Researcher: This site on a bacterial deazaflavin-dependent oxidoreductase, of the nitroreductase family, mixes oily phenylalanines with charged side chains and a glycine-rich loop. An antibody has to cover the nonpolar surface without stranding polar groups away from water.

The target sequence is: MSEQQDFNRSVIEEFRANGGRVGGPLAGAELVLVTHTGARTGRTLTTPLGHFRVGDEVVVVAANRGSARHPSWYHNLVANPSVTVEDGESTYAATAVVAQGAERARLWEAIAGSRPFFRDFQEKAGAREIPVVVLRRT

The starting antibody Fv is: VH: QVQLQESGPGLVKPSQTLSLTCSFSGFSLYRDYTSVGWIRQPSGKGLEWLAHIFYFDKTNYNPSLKSRLTISKDTSKNQVSLKITSVTAADTAVYFCAHMSAYTSGYAYWGQGTLVTVSS VL: DIQMTQSTSSLSASVGDRVTITCRASQSVGNRLNWYQQKPGKAVKLLIYYASSLQSGVPSRFSGSGSGTDYTLTISSLQQEDFATYFCQQSRSVPFTFGQGTKLEIK

Predicted complex (target, then binder):
Amino acid sequence: MSEQQDFNRSVIEEFRANGGRVGGPLAGAELVLVTHTGARTGRTLTTPLGHFRVGDEVVVVAANRGSARHPSWYHNLVANPSVTVEDGESTYAATAVVAQGAERARLWEAIAGSRPFFRDFQEKAGAREIPVVVLRRT
Amino acid sequence: QVQLQESGPGLVKPSQTLSLTCSFSGFSLYRDYTSVGWIRQPSGKGLEWLAHIFYFDKTNYNPSLKSRLTISKDTSKNQVSLKITSVTAADTAVYFCAHMSAYTSGYAYWGQGTLVTVSS
Amino acid sequence: DIQMTQSTSSLSASVGDRVTITCRASQSVGNRLNWYQQKPGKAVKLLIYYASSLQSGVPSRFSGSGSGTDYTLTISSLQQEDFATYFCQQSRSVPFTFGQGTKLEIK
Repeated sequence: MSEQQDFNRSVIEEFRANGGRVGGPLAGAELVLVTHTGARTGRTLTTPLGHFRVGDEVVVVAANRGSARHPSWYHNLVANPSVTVEDGESTYAATAVVAQGAERARLWEAIAGSRPFFRDFQEKAGAREIPVVVLRRT
Repeated sequence: QVQLQESGPGLVKPSQTLSLTCSFSGFSLYRDYTSVGWIRQPSGKGLEWLAHIFYFDKTNYNPSLKSRLTISKDTSKNQVSLKITSVTAADTAVYFCAHMSAYTSGYAYWGQGTLVTVSS
Repeated sequence: DIQMTQSTSSLSASVGDRVTITCRASQSVGNRLNWYQQKPGKAVKLLIYYASSLQSGVPSRFSGSGSGTDYTLTISSLQQEDFATYFCQQSRSVPFTFGQGTKLEIK
């Protein structure tokens, strides 16, 4: 089992046991769990993601730590935008909507303004424009 | 080979801003599972956690000092900085920076500490 | 804030003794409980993380136990080099509070 898979499992377990709060290096982080469908495999996967609230919208950013490649969860959301979101103690169905144009630009500036390291990730990612994904309750 | 080293002014006058720098090697703050924290220890006393910065520039502060603390990073220099405004003699302490990894969930690597004295 | 209490501020013991240091949290820390050793002039050293996991390079005479709010560091056979101050710390929620420390003095 990979170190990443072990870490994600640990975070998910703690999140669910403690009303969405996790400790250690992620203590104080604003996390959601997104349950999504593997684009290639069809398997159900759950991924802990940092989230942002911009107005009434819950937003996740597919930074992949500045990699030139999109994270796997982004591809899954594009292929099947129907997801389940766990946020604190709440669980709800949502549609993943990739922000485009002026909406993407406005969301990006709100997020990167408050968390400037996203600009470093965009620089590192080069030509890959980092996706901004809105999780809309259905 | 994780290493951290603090540097600071040694002596600061009351009401001034204390600026500290943690220089590190052997890890990157872009990993999802790591953070750098600041901890201080007044002479003969216990350890007080001050702040940390982790991935995505998320920061958290000890509420007892929150309005006086700012933690930041400079990724090009592998440095994390802490500023404490409006210092008093109560801020005299040895200041440590330390690295918390996802796997240990504790501060596995510490700098040697730097003494800061607040005195007229 | 989660308060961490080490009820004993100092202990005296002899080389070879079994020593137990206790730590109580004001609320559950979900096994995110760490133990540190501090010696004068030396860097702070992590001994135990996740309540019971031994950090790499730490002698096996050190062990941690406990859950919820009550945690224990045990040194099974005290050595001369174990003279130090020991701190517990919770890493469940910020601020990551420390106990006040227990100074271990070797007779």

Modeller: Every structure and binding outcome here is a computational estimate, and none has been measured. Residues are numbered sequentially along each chain.

Researcher: Heavy-chain F54 rests against target A29. What does F54W do?

Modeller: Predicted binding is essentially unchanged. Tryptophan reaches target L26 as well as A29, but the extra contact brings no clear benefit. The starting antibody remains the working design, against which each substitution is compared.

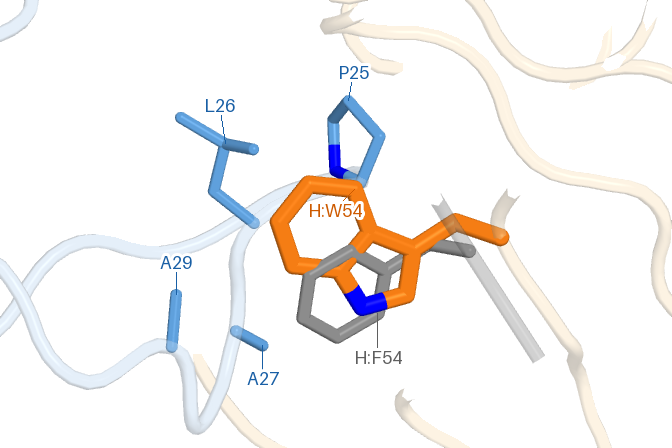
Heavy-chain F54W is shown with the old side chain gray, the new one orange, and target P25, L26, A27 and A29 blue. Dashes in these pictures mark polar contacts in a single prediction; some don't hold up in repeat predictions, and the text doesn't count them.

Researcher: Heavy-chain M100 lies against G24 and P25 in the target loop. How does M100I fare?

Modeller: It reduces predicted binding, and no reliable pose emerges. Isoleucine is shorter and branches near the backbone, so it may fit the loop less well than flexible methionine.

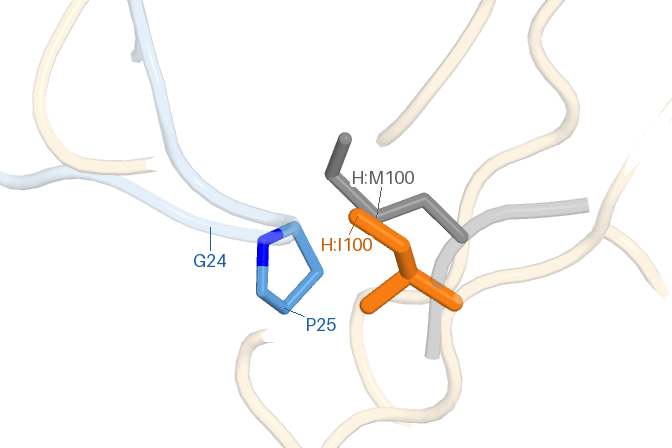
Heavy-chain M100I appears beside target G24 and P25.

Researcher: What about heavy-chain Y33V? The tyrosine hydrogen-bonds to target Q4 and contacts F7.

Modeller: Predicted binding stays about level, and tyrosine is retained. Valine only grazes target F7 and R65. Heavy-chain D32 also loses its salt bridge to target R65, and heavy-chain Y103 its contact with target E3. The contacts do not explain why these losses cost so little.

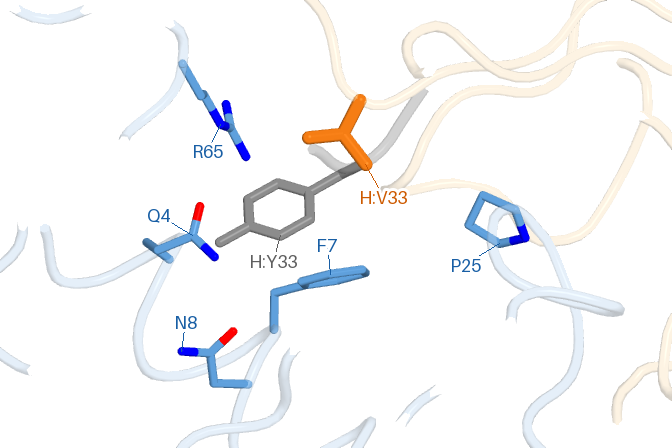
Target Q4, F7 and R65 are drawn around heavy-chain Y33V.

Researcher: Heavy-chain D57 touches target F117 and hydrogen-bonds to its backbone. What happens with D57G?

Modeller: Predicted binding is improved, and G57 enters the working design. Glycine itself only brushes target R115 and F117, but heavy-chain Y30 and K73 now meet F117, and heavy-chain F54 reaches target A27. Removing a charge beside an oily ring, or freeing the backbone, may let the neighbours settle closer.

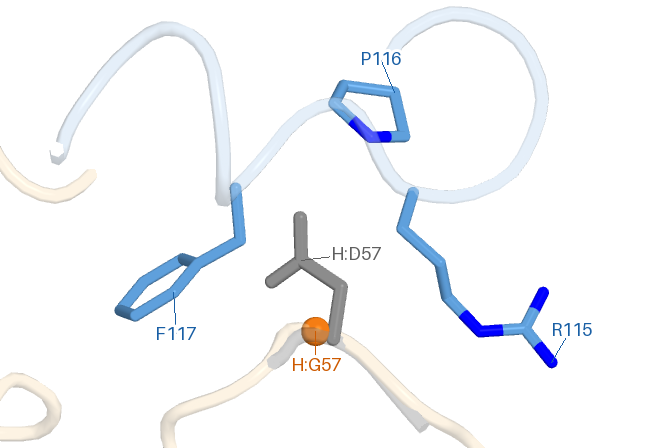
Heavy-chain D57G is shown with target R115, P116 and F117.

Researcher: Heavy-chain Y30 now sits against F117, D120 and F121 on a target helix. What does Y30S give?

Modeller: A large reduction in predicted binding, with no dependable pose. Serine keeps a hydroxyl but lacks the ring, which probably supplies the broad surface that covers this helix.

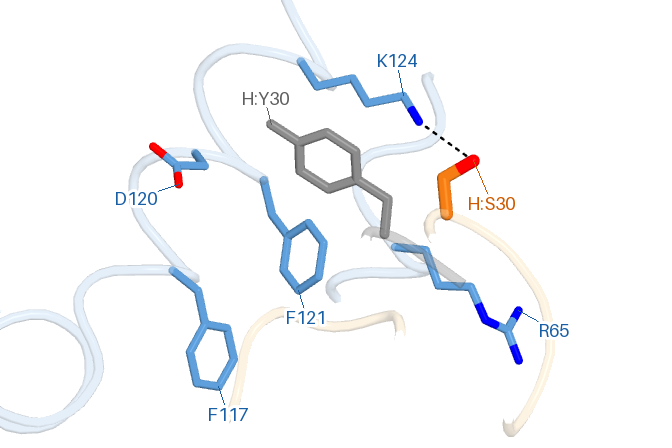
Heavy-chain Y30S appears with target F117, D120 and F121.

Researcher: And heavy-chain Y30D, replacing the same ring on that helix?

Modeller: Predicted binding is again sharply reduced, and the pose is uncertain. Besides removing the ring, aspartate would likely bring negative charge near target D120. Y30 stays.

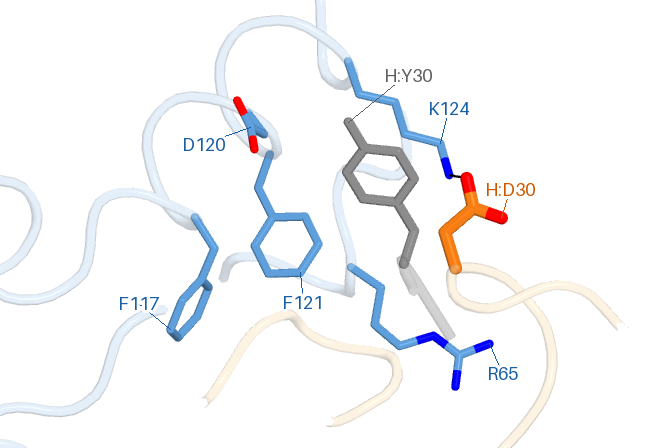
Target F117, D120, F121 and K124 accompany heavy-chain Y30D.

Researcher: This round pairs heavy-chain G57W with light-chain F96A. The glycine skims target R115 and F117, while the phenylalanine lies on target G24 and A27. What is the result?

Modeller: Together they greatly reduce predicted binding, and neither is kept. The complex cannot be placed with confidence. Tryptophan might crowd a close approach, and alanine might uncover the target loop, but their effects cannot be separated.

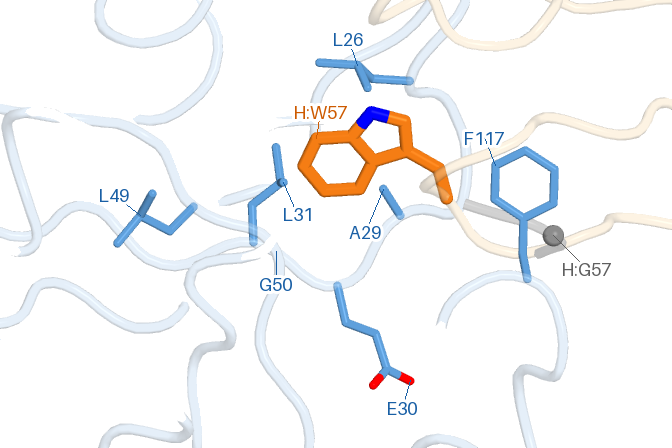
Heavy-chain G57W is laid onto the earlier design's pose, with target L26, A29, L31 and F117 drawn.

Researcher: Heavy-chain Y33 contacts target Q4 and F7, with a hydrogen bond to Q4. How does Y33F compare?

Modeller: There is no appreciable change in predicted binding, so tyrosine remains. Phenylalanine keeps both contacts without the hydrogen bond. Taken with the valine result, this suggests the bond adds little, perhaps because water is an equally good partner.

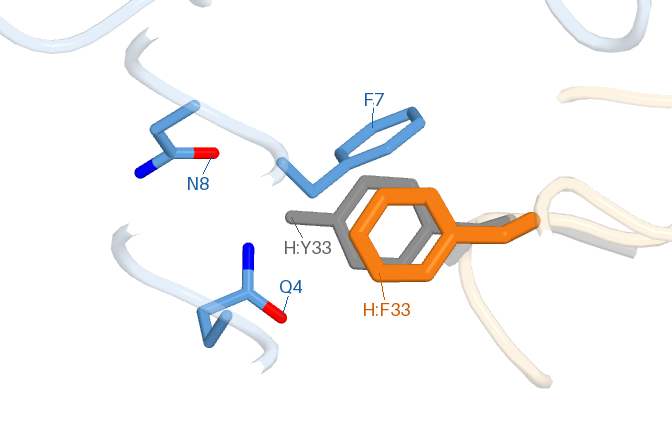
Heavy-chain Y33F is shown near target Q4, F7 and N8.

Researcher: Light-chain Y50 has no persistent contact with the target. What follows from Y50T?

Modeller: Predicted binding is about the same, and the substitution is left out. Threonine makes no lasting contact either, consistent with a peripheral position. Heavy-chain F54 loses touch with target A27 at no evident cost.

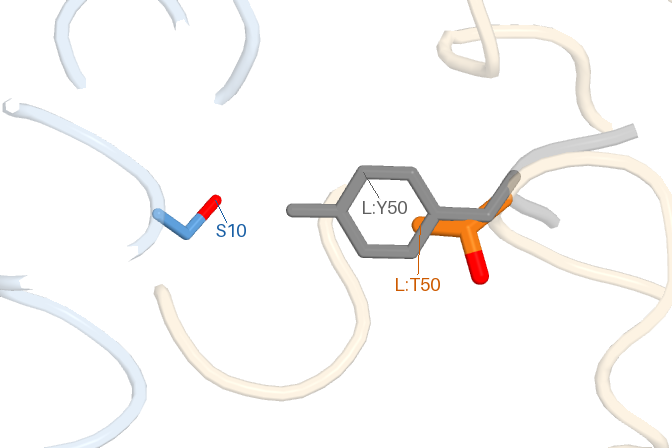
Light-chain Y50T appears with target S10.

Researcher: Heavy-chain Y55 also lacks a stable target contact. What about Y55R?

Modeller: Predicted binding is strongly reduced, and there is no trustworthy pose, so contacts cannot explain it. The tyrosine may support its own loop's shape, or arginine's charge may be unwelcome near target L26 and L31. Y55 is retained.

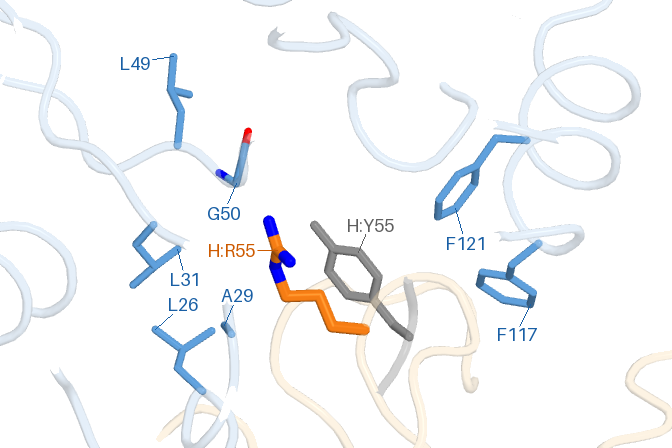
Target L26, L31, L49 and F117 are drawn with heavy-chain Y55R.

Researcher: Heavy-chain K58 touches target A29 and sits near the like charge of target R115. What does K58N do?

Modeller: It leaves predicted binding roughly unchanged, so lysine stays. Asparagine replaces the charge repulsion with a hydrogen bond to target R115, but the A29 contact goes, as does that between heavy-chain F54 and target A27. Gains and losses may cancel.

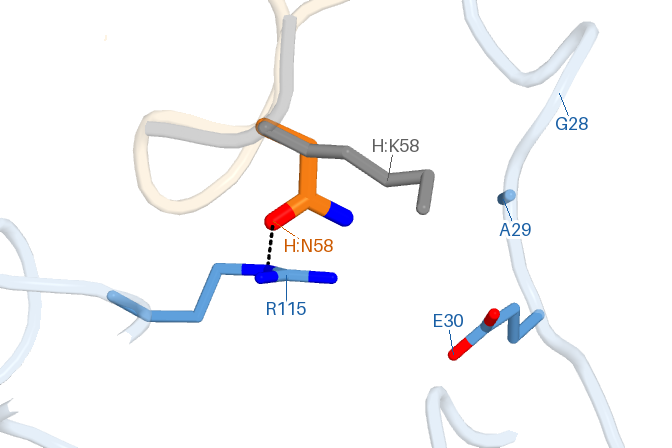
Heavy-chain K58N is shown beside target A29, E30 and R115.

Researcher: Back at heavy-chain M100, on target G24 and P25, how does M100L fare?

Modeller: Predicted binding is greatly reduced, without a reliable pose, and methionine stays. Leucine and isoleucine are both hydrophobic, so oiliness alone seems insufficient. A slender, unbranched chain probably follows this glycine and proline surface better.

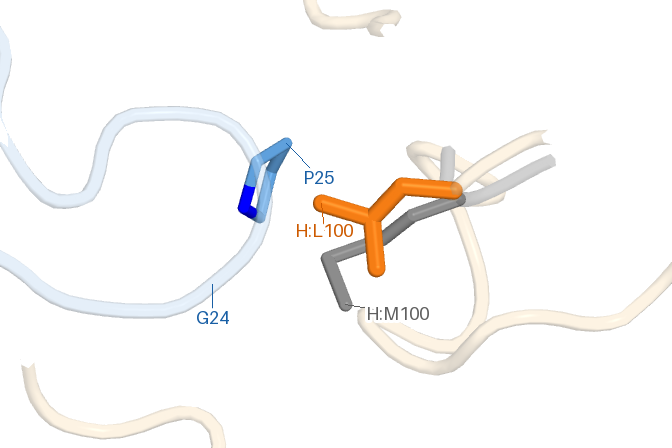
Target G24 and P25 appear beside heavy-chain M100L.

Researcher: Heavy-chain F56 meets the rings of target F118 and F121. What happens with F56L?

Modeller: This improves predicted binding, and L56 joins the working design. Leucine keeps both contacts, while heavy-chain Y55 gains target L31 and heavy-chain K58 hydrogen-bonds to the backbone of target G28. The smaller side chain may satisfy the aromatic patch while letting its own loop sit more snugly.

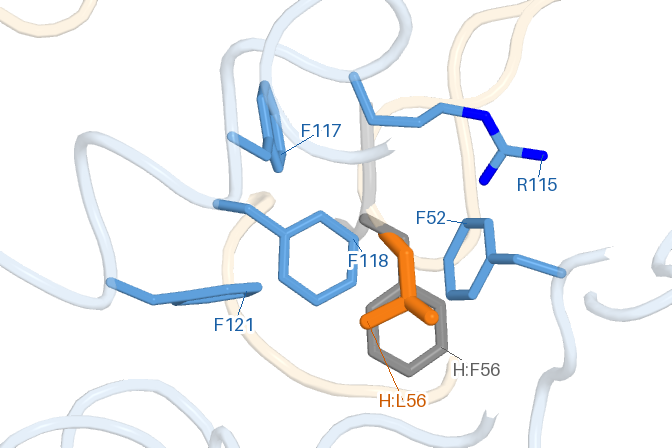
Heavy-chain F56L is shown with target F117, F118 and F121.

Researcher: Next comes heavy-chain F54A with light-chain R92H. The phenylalanine now spans target L26 through A29. The arginine contacts and hydrogen-bonds to target N18, close to the positive target R21. How does the pair do?

Modeller: Predicted binding is improved, and both are carried forward. Alanine just grazes target P25, and histidine lightly touches target E14, N18, V22, G23 and A27. Elsewhere, heavy-chain L56 gains a backbone hydrogen bond to target R115, and heavy-chain Y33 and K58 reach target R65 and G28, respectively. Heavy-chain D32 stops packing against target R65, while heavy-chain Y33 and Y55 lose hydrogen bonds to target N8 and G50. Less crowding or less charge repulsion could be responsible, but neither substitution can be credited alone.

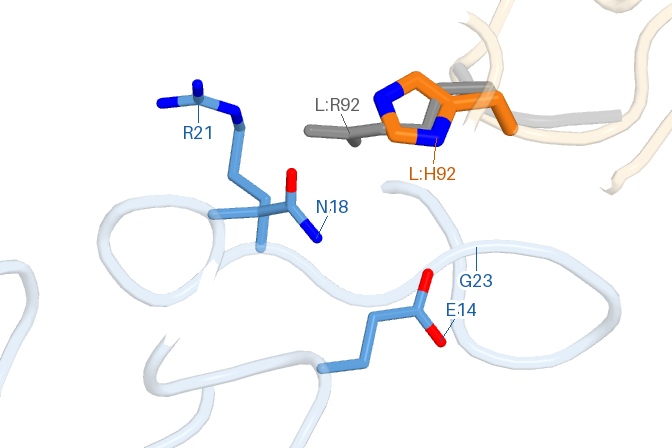
Light-chain R92H appears among target E14, N18, R21 and G23.

Researcher: With heavy-chain A54 scarcely reaching target P25, what does A54L give?

Modeller: Improved predicted binding, so the working design takes L54. Leucine rests on target A29, heavy-chain H52 hydrogen-bonds to the backbone of target A27, and light-chain R32 gains target G24 as light-chain F96 loses it. Heavy-chain K58 now lies against target E30, but loses their salt bridge and its contact with target G28. Leucine plausibly fills space that alanine leaves empty.

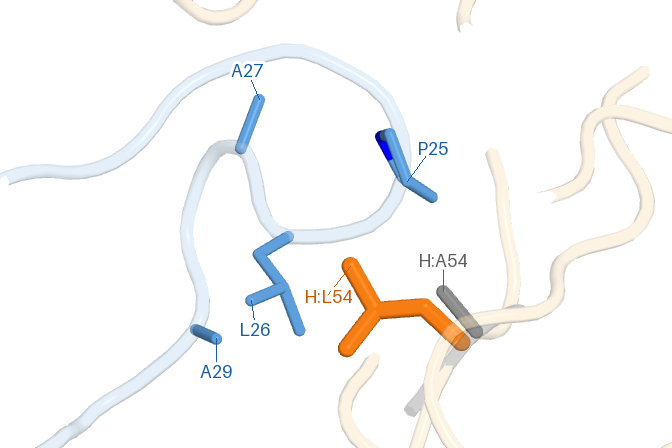
Heavy-chain A54L is shown with target P25, L26, A27 and A29.

Researcher: Heavy-chain Y30 now covers target F117, D120, F121 and K124, and hydrogen-bonds to D120. What about Y30A?

Modeller: Predicted binding is reduced, so tyrosine remains. Alanine makes only glancing contact with target R65 and F121, and heavy-chain L29 loses target F117. As with serine and aspartate, the likely cause is lost coverage of the helix.

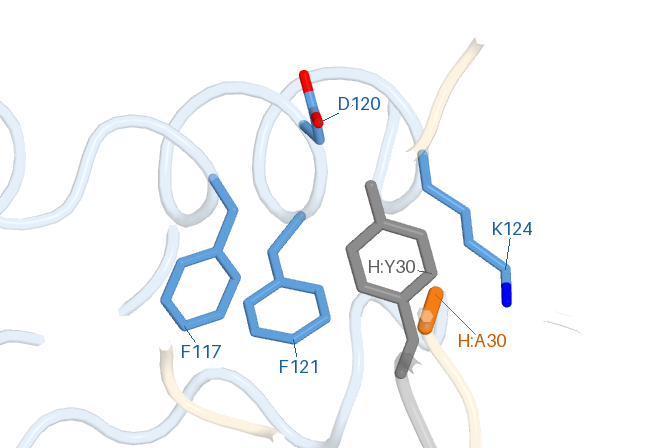
Target F117, D120, F121 and K124 are drawn around heavy-chain Y30A.

Researcher: Light-chain S93 brushes target A27. What does S93Q do?

Modeller: Predicted binding is effectively unchanged, and serine stays. Glutamine touches target A27 just as lightly, suggesting its extra length goes unused. Heavy-chain Y55 picks up target L31 without a clear benefit.

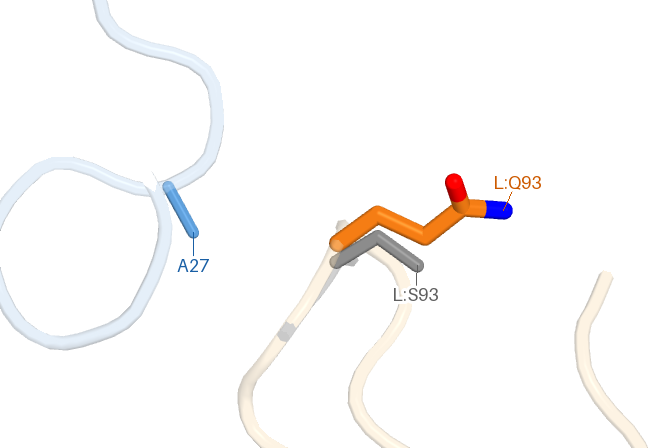
Light-chain S93Q appears beside target A27.

Researcher: Which design ranks highest overall?

Modeller: The one carrying heavy-chain F54L, F56L and D57G with light-chain R92H. Its predicted binding is greatly improved over the start, and its interface is modelled with confidence.

Its sequence is: VH: QVQLQESGPGLVKPSQTLSLTCSFSGFSLYRDYTSVGWIRQPSGKGLEWLAHILYLGKTNYNPSLKSRLTISKDTSKNQVSLKITSVTAADTAVYFCAHMSAYTSGYAYWGQGTLVTVSS VL: DIQMTQSTSSLSASVGDRVTITCRASQSVGNRLNWYQQKPGKAVKLLIYYASSLQSGVPSRFSGSGSGTDYTLTISSLQQEDFATYFCQQSHSVPFTFGQGTKLEIK

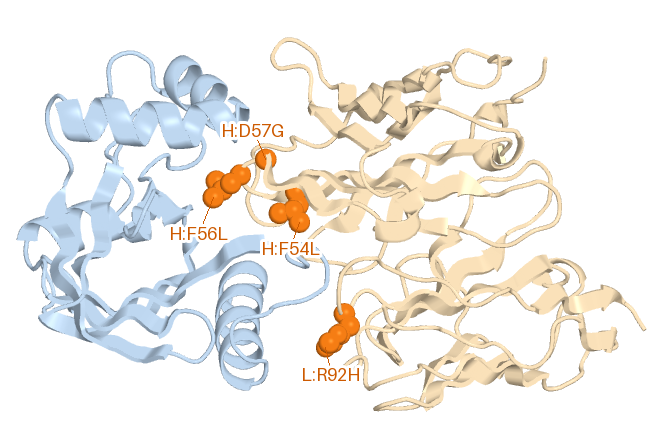
The whole final complex shows the target pale blue and the binder pale orange, with side chains that differ from the start as orange spheres.

Researcher: What does this target want from a binder?

Modeller: The predictions favor well-fitted nonpolar cover on two surfaces. Over target F117, F118 and F121, they favor a broad tyrosine ring at heavy-chain 30, leucine over phenylalanine at heavy-chain 56, and glycine over aspartate at heavy-chain 57. Along the target loop from G24 to A29, they favor unbranched methionine at heavy-chain 100 and leucine over alanine at heavy-chain 54.

Heavy-chain H52 and N60 and light-chain S91 hydrogen-bond to that loop's backbone, while salt bridges join heavy-chain D32 to target R65 and light-chain R32 to target E14, though no round substitutes these residues. Heavy-chain 33 and 58 and light-chain 50 and 93 tolerate the alternatives tried.

On the heavy chain, the predictions argue against small or acidic residues at 30, branched ones at 100 and arginine at 55. They also disfavor combining heavy-chain W57 with light-chain A96.